User: The target is a HEPN domain-containing protein.

Target sequence: MDSMVELYTERAKNEILAAQSLKRLSEEIRFKEDFQLSGDVTFYSSVISHSYYAIFYAAKAILLTKGIRTYAPEVHRKTIEEFEKNFVDTGILDVKLLEIYNKMVVRADELLEIFRNEKGKRGKFTYRTIPLANKEPAEDSLKNAMFFVSNIVKVIEKE

Starting binder sequence: MTFLELVLKVLRTLNRIGFTMALEPDPDFEGFEKELLALKEQVKQAGISEELRQYLVALIDIAINFARDGIADQ

Folding the sequences together gives this model.
Amino acid sequence: MDSMVELYTERAKNEILAAQSLKRLSEEIRFKEDFQLSGDVTFYSSVISHSYYAIFYAAKAILLTKGIRTYAPEVHRKTIEEFEKNFVDTGILDVKLLEIYNKMVVRADELLEIFRNEKGKRGKFTYRTIPLANKEPAEDSLKNAMFFVSNIVKVIEKE
Amino acid sequence: MTFLELVLKVLRTLNRIGFTMALEPDPDFEGFEKELLALKEQVKQAGISEELRQYLVALIDIAINFARDGIADQ
Repeated sequence: MDSMVELYTERAKNEILAAQSLKRLSEEIRFKEDFQLSGDVTFYSSVISHSYYAIFYAAKAILLTKGIRTYAPEVHRKTIEEFEKNFVDTGILDVKLLEIYNKMVVRADELLEIFRNEKGKRGKFTYRTIPLANKEPAEDSLKNAMFFVSNIVKVIEKE
Repeated sequence: MTFLELVLKVLRTLNRIGFTMALEPDPDFEGFEKELLALKEQVKQAGISEELRQYLVALIDIAINFARDGIADQ
């Protein structure tokens, strides 16, 4: 196995761990108290972004098993396109994984536009501003990322 | 800067940088790496519990790795 495939796989797993911890930080009063956070502070947008990072890294890892790398500009669009072409259209991976990936790209893009709009209104982000996201989309994102990464890792490890 | 202000600064900075690095067409990965390293040093020097320090440093390191991988993909 290429050392870069192993690295991207570990990156994906670490992104899942980050998402899980930020979800717990948003929901568990004891964890919030340890960090002296108020009960209404949440980080569900970070759960979504780390869930997306995990999917992106897993996609990069499996593409590397076929010697395929994606480069700037538009690396995110290129990555999902190469993933579809080389693994889904070929029947190697279930189409459900592409459906998850597409959904996560859309969800992540929506959050990015919120960040851009907040910056535009104030000229910069403030430390008191975290873009709002609902618990339900964050839970769905994390569940989808865990499913996606688990399936990709199983395919990589069989090869 | 208060304890709470540091924690919120770190988490909000990571969220902002994280979305920008993942989704902007041409992120300033080098600039973000530098910003993240400076944030890490601030956390390492802060008067906070070791458990909190380790958690924040781990999150920052994840972001630093993403920035460095982005630099490599340019």

Model: All structures and effects on binding discussed here are inferred by computation, not measured.

User: What do p.Leu23Asn and p.Ala72Glu do to the starting binder?

Model: They are predicted to diminish binding greatly. Binder Leu23 rests against target Tyr52, Ala108, Asp109 and Leu112, while binder Ala72 only grazes target Arg69. Polar asparagine may suit the largely hydrophobic patch poorly, but the variant cannot be placed reliably, and either change could be responsible. The starting design remains the baseline.

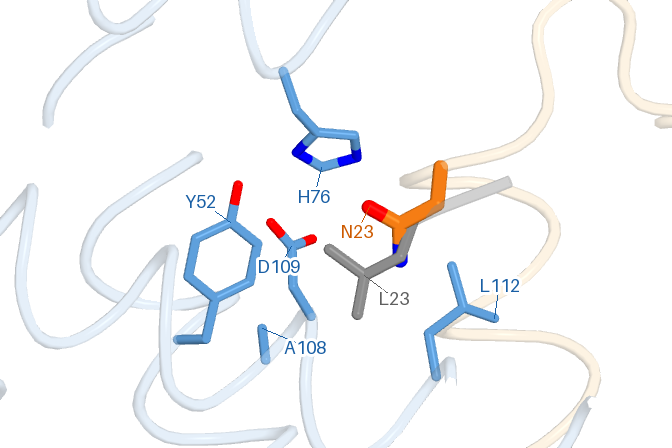
Binder change p.Leu23Asn, old side chain gray and new orange, with target Tyr52, Ala108, Asp109 and Leu112 in blue. Here and below, any dashes link polar atoms that lie close in one sampled model; the text counts only contacts that most of the models share.

User: What about p.Leu4Ile and p.Leu8Trp together with p.Leu23Asn?

Model: Predicted binding is again much weaker. In the baseline, binder Leu4 and Leu8 on the first helix meet target Leu37 and Phe43, respectively. The variant has no dependable arrangement to compare. Suspicion falls on the recurring asparagine, though bulky tryptophan could also interfere.

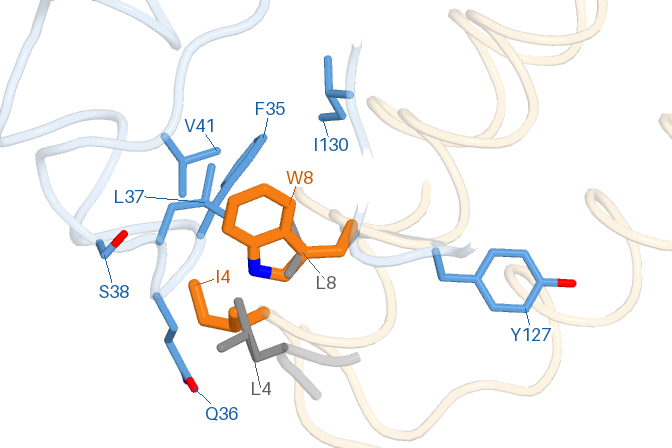
Changes p.Leu8Trp and p.Leu4Ile, overlaid on the baseline's pose near target Leu37, Val41 and Tyr127.

User: How does a variant with p.Val7Ala, p.Glu24Asp and p.Ile62Val fare?

Model: Its predicted binding is far weaker. Binder Val7 touches target Leu37, binder Glu24 forms a salt bridge with target Arg116, and binder Ile62 brushes the target around His50. All three side chains get shorter, so lost reach is plausible, but the new contacts are uncertain.

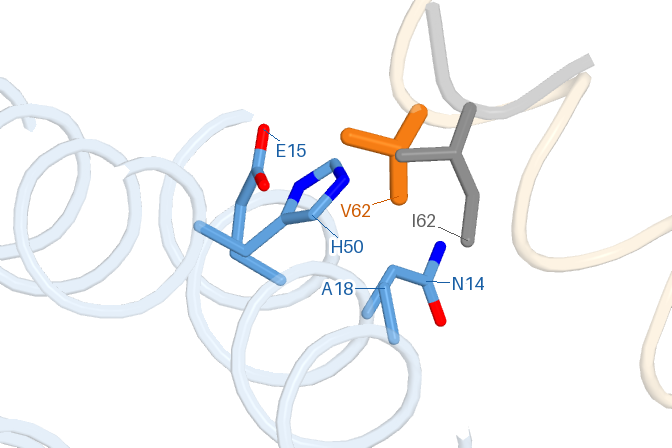
Change p.Ile62Val with target Asn14, Glu15, Ala18 and His50.

User: And p.Leu59Ser alone?

Model: This is predicted to diminish binding sharply. Binder Leu59, on the third helix, lies against target Ala18. With serine, no trustworthy bound position emerges. A small, polar side chain probably offers too little hydrocarbon to cover this nonpolar spot.

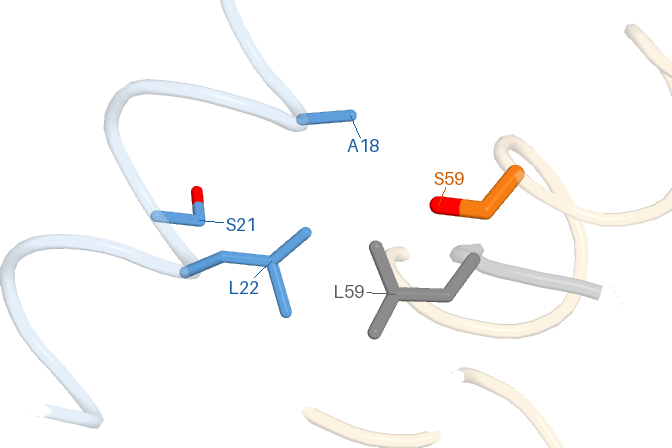
Change p.Leu59Ser with target Ala18, Ser21 and Leu22.

User: What happens with p.Asn15Ile, p.Leu23Phe and p.Asn65Gln?

Model: Predicted binding becomes much weaker. Binder Asn15 hydrogen-bonds to target Ser45, and binder Asn65 leans on target Arg11. Isoleucine's side chain cannot make that bond, and phenylalanine may crowd the space binder Leu23 occupies. Both ideas are tentative, since the variant's placement is unresolved.

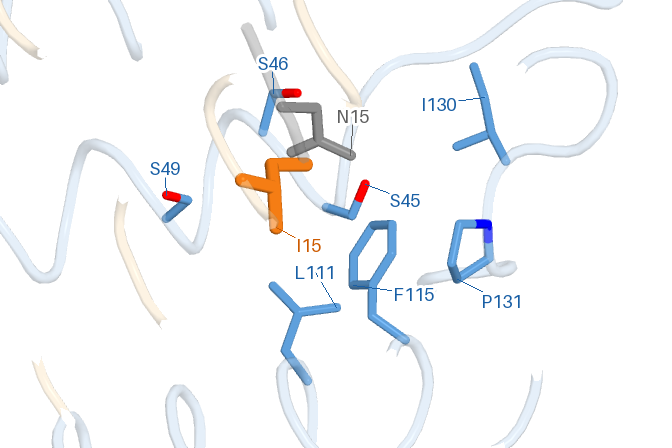
Change p.Asn15Ile with target Ser45, Ser46 and Phe115.

User: Suppose the changes are p.Glu5His, p.Val7Tyr and p.Arg16Met.

Model: Together they are predicted to diminish binding severely. In the baseline, binder Glu5 skims target Arg128, while binder Val7 and Arg16 meet target Leu37 and Phe125, respectively. Tyrosine might be too large for valine's place, but there is no reliable model of the complex to settle it.

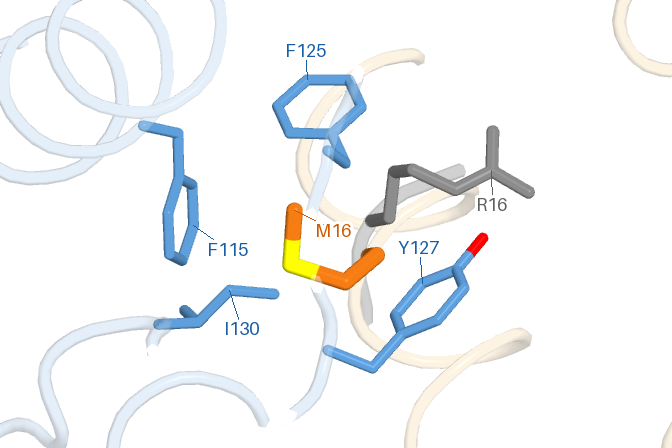
Change p.Arg16Met with target Phe115, Phe125 and Tyr127.

User: What does p.Leu23His do by itself?

Model: Predicted binding is weaker. Binder His23 still touches target Ala108 and Leu112 but loses leucine's contacts with target Tyr52 and Asp109. This isolated change suggests that a flat, polar ring fits the patch less well than a branched aliphatic side chain.

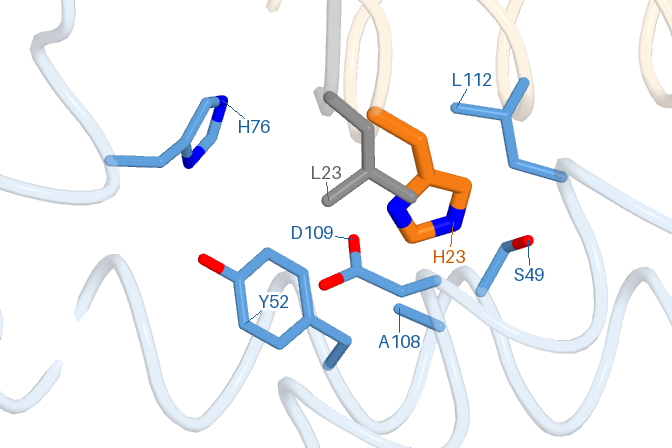
Change p.Leu23His with target Tyr52, Ala108, Asp109 and Leu112.

User: And p.Leu4Gln?

Model: It is predicted to boost binding, and this variant becomes the baseline. Binder Leu4 sits against target Leu37, whereas glutamine only brushes the target loop at Gln36, Leu37 and Ser38. Far away, the backbone of binder Ala72 gains a hydrogen bond to target Arg69. A polar residue may be more comfortable beside the loop, but the local contacts do not explain the gain.

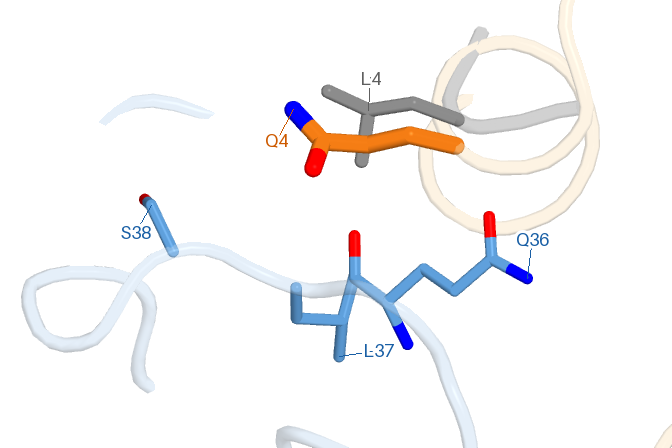
Change p.Leu4Gln with target Gln36, Leu37 and Ser38.

User: From there, what do p.Gln4Glu and p.Phe19Tyr give?

Model: Predicted binding is about the same, so the baseline stays. Binder Glu4 reaches target Leu37 and hydrogen-bonds to Ser38. Binder Phe19 contacts target Ser45, Ser49 and Leu111; tyrosine instead bonds to the Ser45 backbone and lies against Leu111, Leu112 and Phe115. Binder Phe3 loses target Phe35. The added bonds may merely repay the cost of taking polar groups out of water.

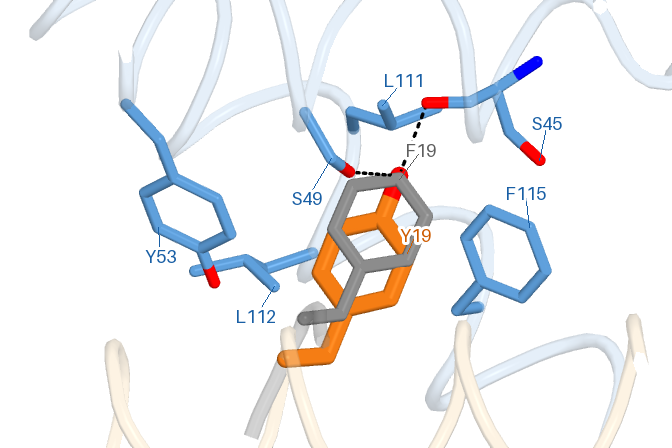
Change p.Phe19Tyr with target Ser45, Leu111, Leu112 and Phe115.

User: How about p.Phe3Tyr with p.Asn65Phe?

Model: The pair is predicted to diminish binding greatly. Binder Tyr3 keeps phenylalanine's contacts with target Phe35 and Gln36, and binder Phe65 retains target Arg11 while adding Leu7. Elsewhere, despite gains such as a salt bridge from binder Glu5 to target Arg128, binder Ala22, Tyr55 and Ile62 lose target Tyr52, Phe35 and Asn14, respectively. The extra bulk may shift how the binder sits, though neither change can be singled out.

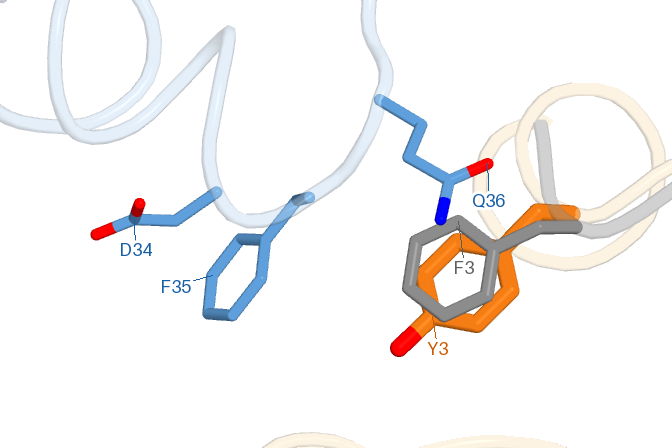
Change p.Phe3Tyr with target Asp34, Phe35 and Gln36.

User: What comes of p.Leu11Asp with p.Leu23Ile?

Model: Predicted binding is much stronger, and both changes enter the baseline. Binder Asp11 keeps leucine's contact with target Phe43 and adds a hydrogen bond to Ser46. Binder Ile23 holds target Ala108 and Leu112 and also reaches Asp109. Binder Gln4 now engages target Ser38 and Val41, and binder Val7 meets target Phe43, although some contacts disappear, including binder Ala22's backbone bond to target His76. A new polar anchor and a better aliphatic fit could both contribute, in unknown shares.

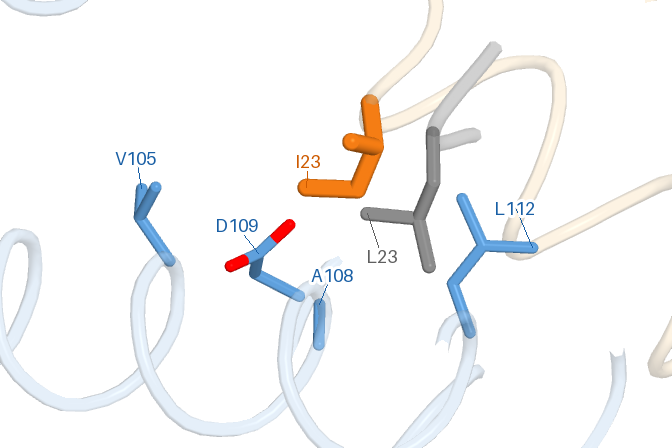
Change p.Leu23Ile with target Val105, Ala108, Asp109 and Leu112.

User: What about p.Pro25Ile, p.Ile62Thr and p.Phe66Leu?

Model: They leave predicted binding essentially unchanged and are not kept. In the binder's loop, Ile25 preserves proline's backbone hydrogen bond with target Glu74. Binder Thr62, like isoleucine, makes only glancing contact. Binder Leu66 loses target Phe56 but keeps Tyr53 and Tyr57, suggesting that an aromatic ring is dispensable there.

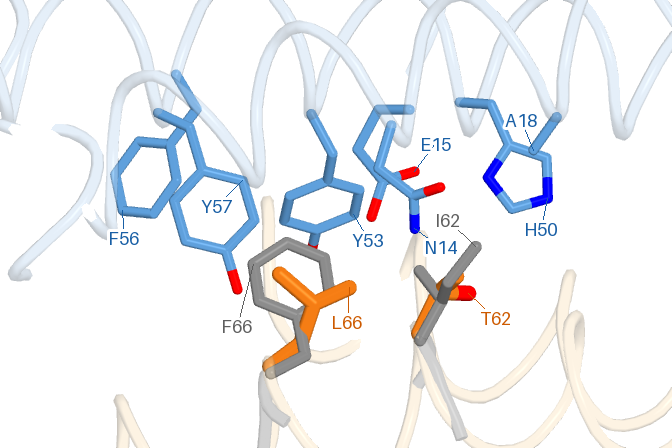
Changes p.Phe66Leu and p.Ile62Thr with target His50, Tyr53, Phe56 and Tyr57.

User: And p.Arg12Leu, p.Arg16Tyr and p.Thr20Trp?

Model: This combination is predicted to diminish binding. Binder Leu12 lies against target Phe115, Phe125 and Tyr127 but lacks arginine's hydrogen bond to the Tyr127 backbone. Binder Tyr16 keeps target Phe115 and adds Phe125. Binder Trp20 covers target Leu112 and Arg116, where threonine hardly reaches Leu112. Meanwhile, binder Glu51 approaches the like-charged target Asp34, and binder Gln4 loses target Val41. These costs may outweigh the extra packing.

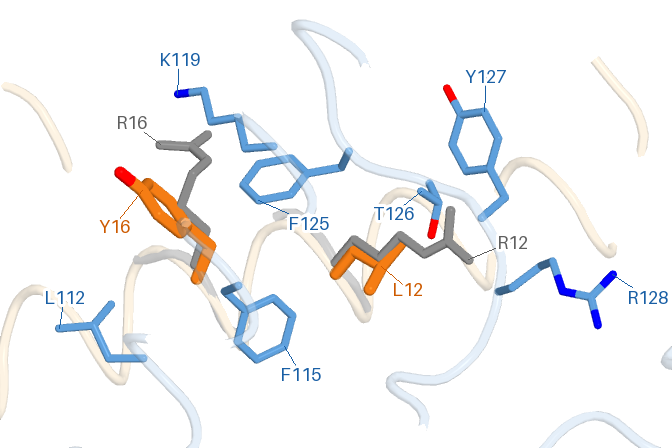
Changes p.Arg12Leu and p.Arg16Tyr with target Phe115, Phe125 and Tyr127.

User: How do p.Phe3Thr, p.Phe29Tyr and p.Phe66Arg fare?

Model: They are predicted to boost binding, and all three join the baseline. Binder Arg66 gives up target Phe56 but stays against Tyr53 and Tyr57, adding a salt bridge to Glu15 and a hydrogen bond to His50. Its hydrocarbon stem and charged tip seem suited to this mixed surface. Binder Thr3 adds a hydrogen bond to the existing contact with target Gln36, and binder Tyr29 lightly touches target Val75 and His76, where phenylalanine has no steady partner. Binder Asp11 and Asn15 also bond to target Tyr127, with Asn15 releasing target Ser45. No single change can take the credit.

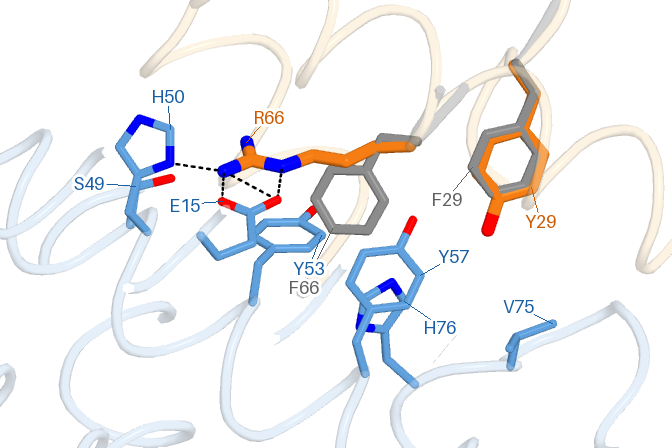
Changes p.Phe66Arg and p.Phe29Tyr with target Glu15, His50, Tyr53, Tyr57, Val75 and His76.

User: What is the effect of p.Phe19Leu and p.Leu59Lys?

Model: Predicted binding holds roughly level, and the baseline stands. Binder Leu19 retains target Ala108, Leu111 and Leu112 but loses Ser49 and Phe115. Binder Lys59 keeps target Leu22 and adds Ala18, so its long stem may supply the packing that serine cannot. Binder Asp11 and Asn15 lose their bonds to target Tyr127, while Asn15 gains bonds to target Ser45 and Ser49.

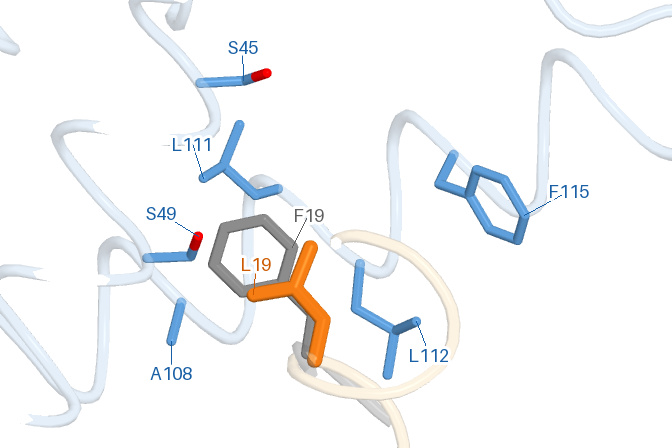
Change p.Phe19Leu with target Ala108, Leu111, Leu112 and Phe115.

User: And p.Arg66Thr with p.Ala72Lys?

Model: There is little difference in predicted binding, and neither is kept. Binder Thr66 loses arginine's links to target Glu15 and His50 but touches Tyr53 and hydrogen-bonds to Tyr57. Binder Lys72 makes the same backbone bond to target Arg69 as alanine. The salt bridge to target Glu15 therefore appears replaceable, at least in this pairing.

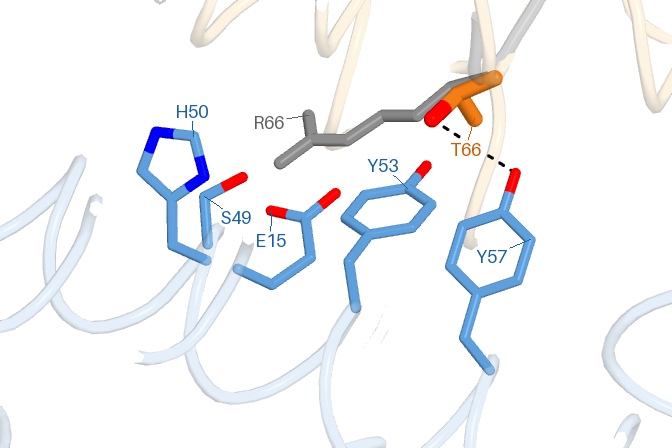
Change p.Arg66Thr with target Glu15, His50, Tyr53 and Tyr57.

User: What do p.Arg12Asp and p.Ala67Val do?

Model: Predicted binding is similar, leaving the baseline in place. Binder Asp12 trades arginine's contact with target Tyr127 for contact with Phe125 and a salt bridge to Arg128. Binder position 67 has no consistent partner either way. Binder Asp11 and Asn15 lose their bonds to target Tyr127, which may offset the new charge pair.

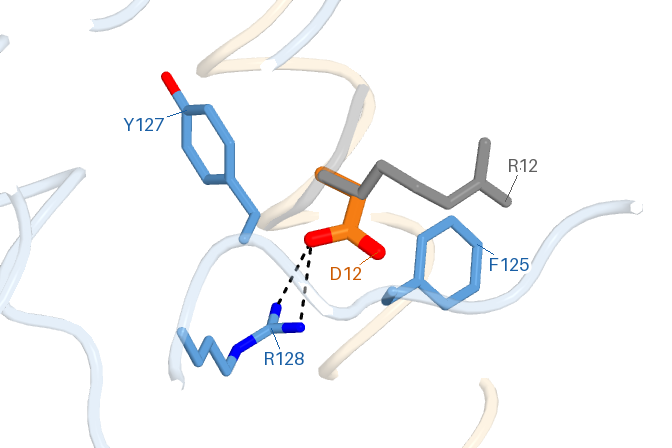
Change p.Arg12Asp with target Phe125, Tyr127 and Arg128.

User: How about p.Leu8Ala?

Model: Binding is predicted to stay much the same, so the baseline keeps leucine. Binder Leu8 only grazes target Val41 and Tyr127, and alanine still brushes Tyr127. Binder Thr3 loses its packing against target Gln36, and binder Asp11 lets go of target Tyr127, apparently at little cost. Position 8 seems peripheral in this design.

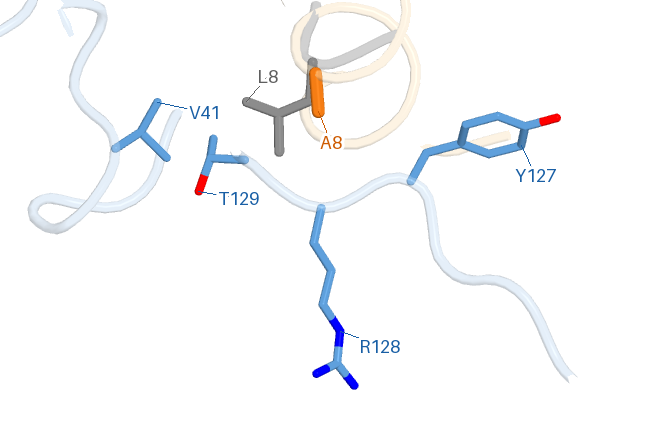
Change p.Leu8Ala with target Val41, Tyr127, Arg128 and Thr129.

User: Which design is best overall?

Model: It is the one carrying p.Phe3Thr, p.Leu4Gln, p.Leu11Asp, p.Leu23Ile, p.Phe29Tyr and p.Phe66Arg. Its predicted binding is much stronger than the starting binder's, and its interface is modelled with confidence.

Final binder sequence: MTTQELVLKVDRTLNRIGFTMAIEPDPDYEGFEKELLALKEQVKQAGISEELRQYLVALIDIAINRARDGIADQ

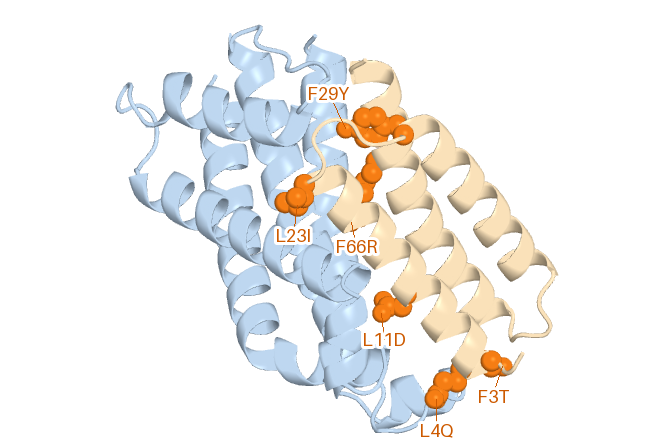
The whole final complex, target pale blue and binder pale orange, with side chains that differ from the start as orange spheres.

User: What does this target want from a binder?

Model: The predictions favor hydrophobic packing from the first and third helices, flanked by polar contacts. Binder position 23 does best with a branched aliphatic residue against target Ala108 and Leu112. Position 19 accepts phenylalanine, tyrosine or leucine beside target Leu111, and position 59 appears to need enough hydrocarbon to reach target Ala18 or Leu22.

Polar residues are favored at binder positions 3, 4 and 11, facing target Gln36, Ser38 and Ser46, though only position 4 is changed in isolation. Position 66 tolerates varied side chains that stay in touch with target Tyr53 and Tyr57. The best model also retains binder Tyr55 against target Ser21 and Phe35, and salt bridges from binder Glu24 to target Arg116, Asp69 to target Arg11, and Asp73 to target Lys60 and Arg69, none of them probed alone.

The predictions argue against serine at binder position 59 and histidine at 23. With less certainty, because the changes come in groups, they also disfavor asparagine or phenylalanine at 23, alanine or tyrosine at 7, larger residues at 65, and making 12, 16 and 20 hydrophobic together.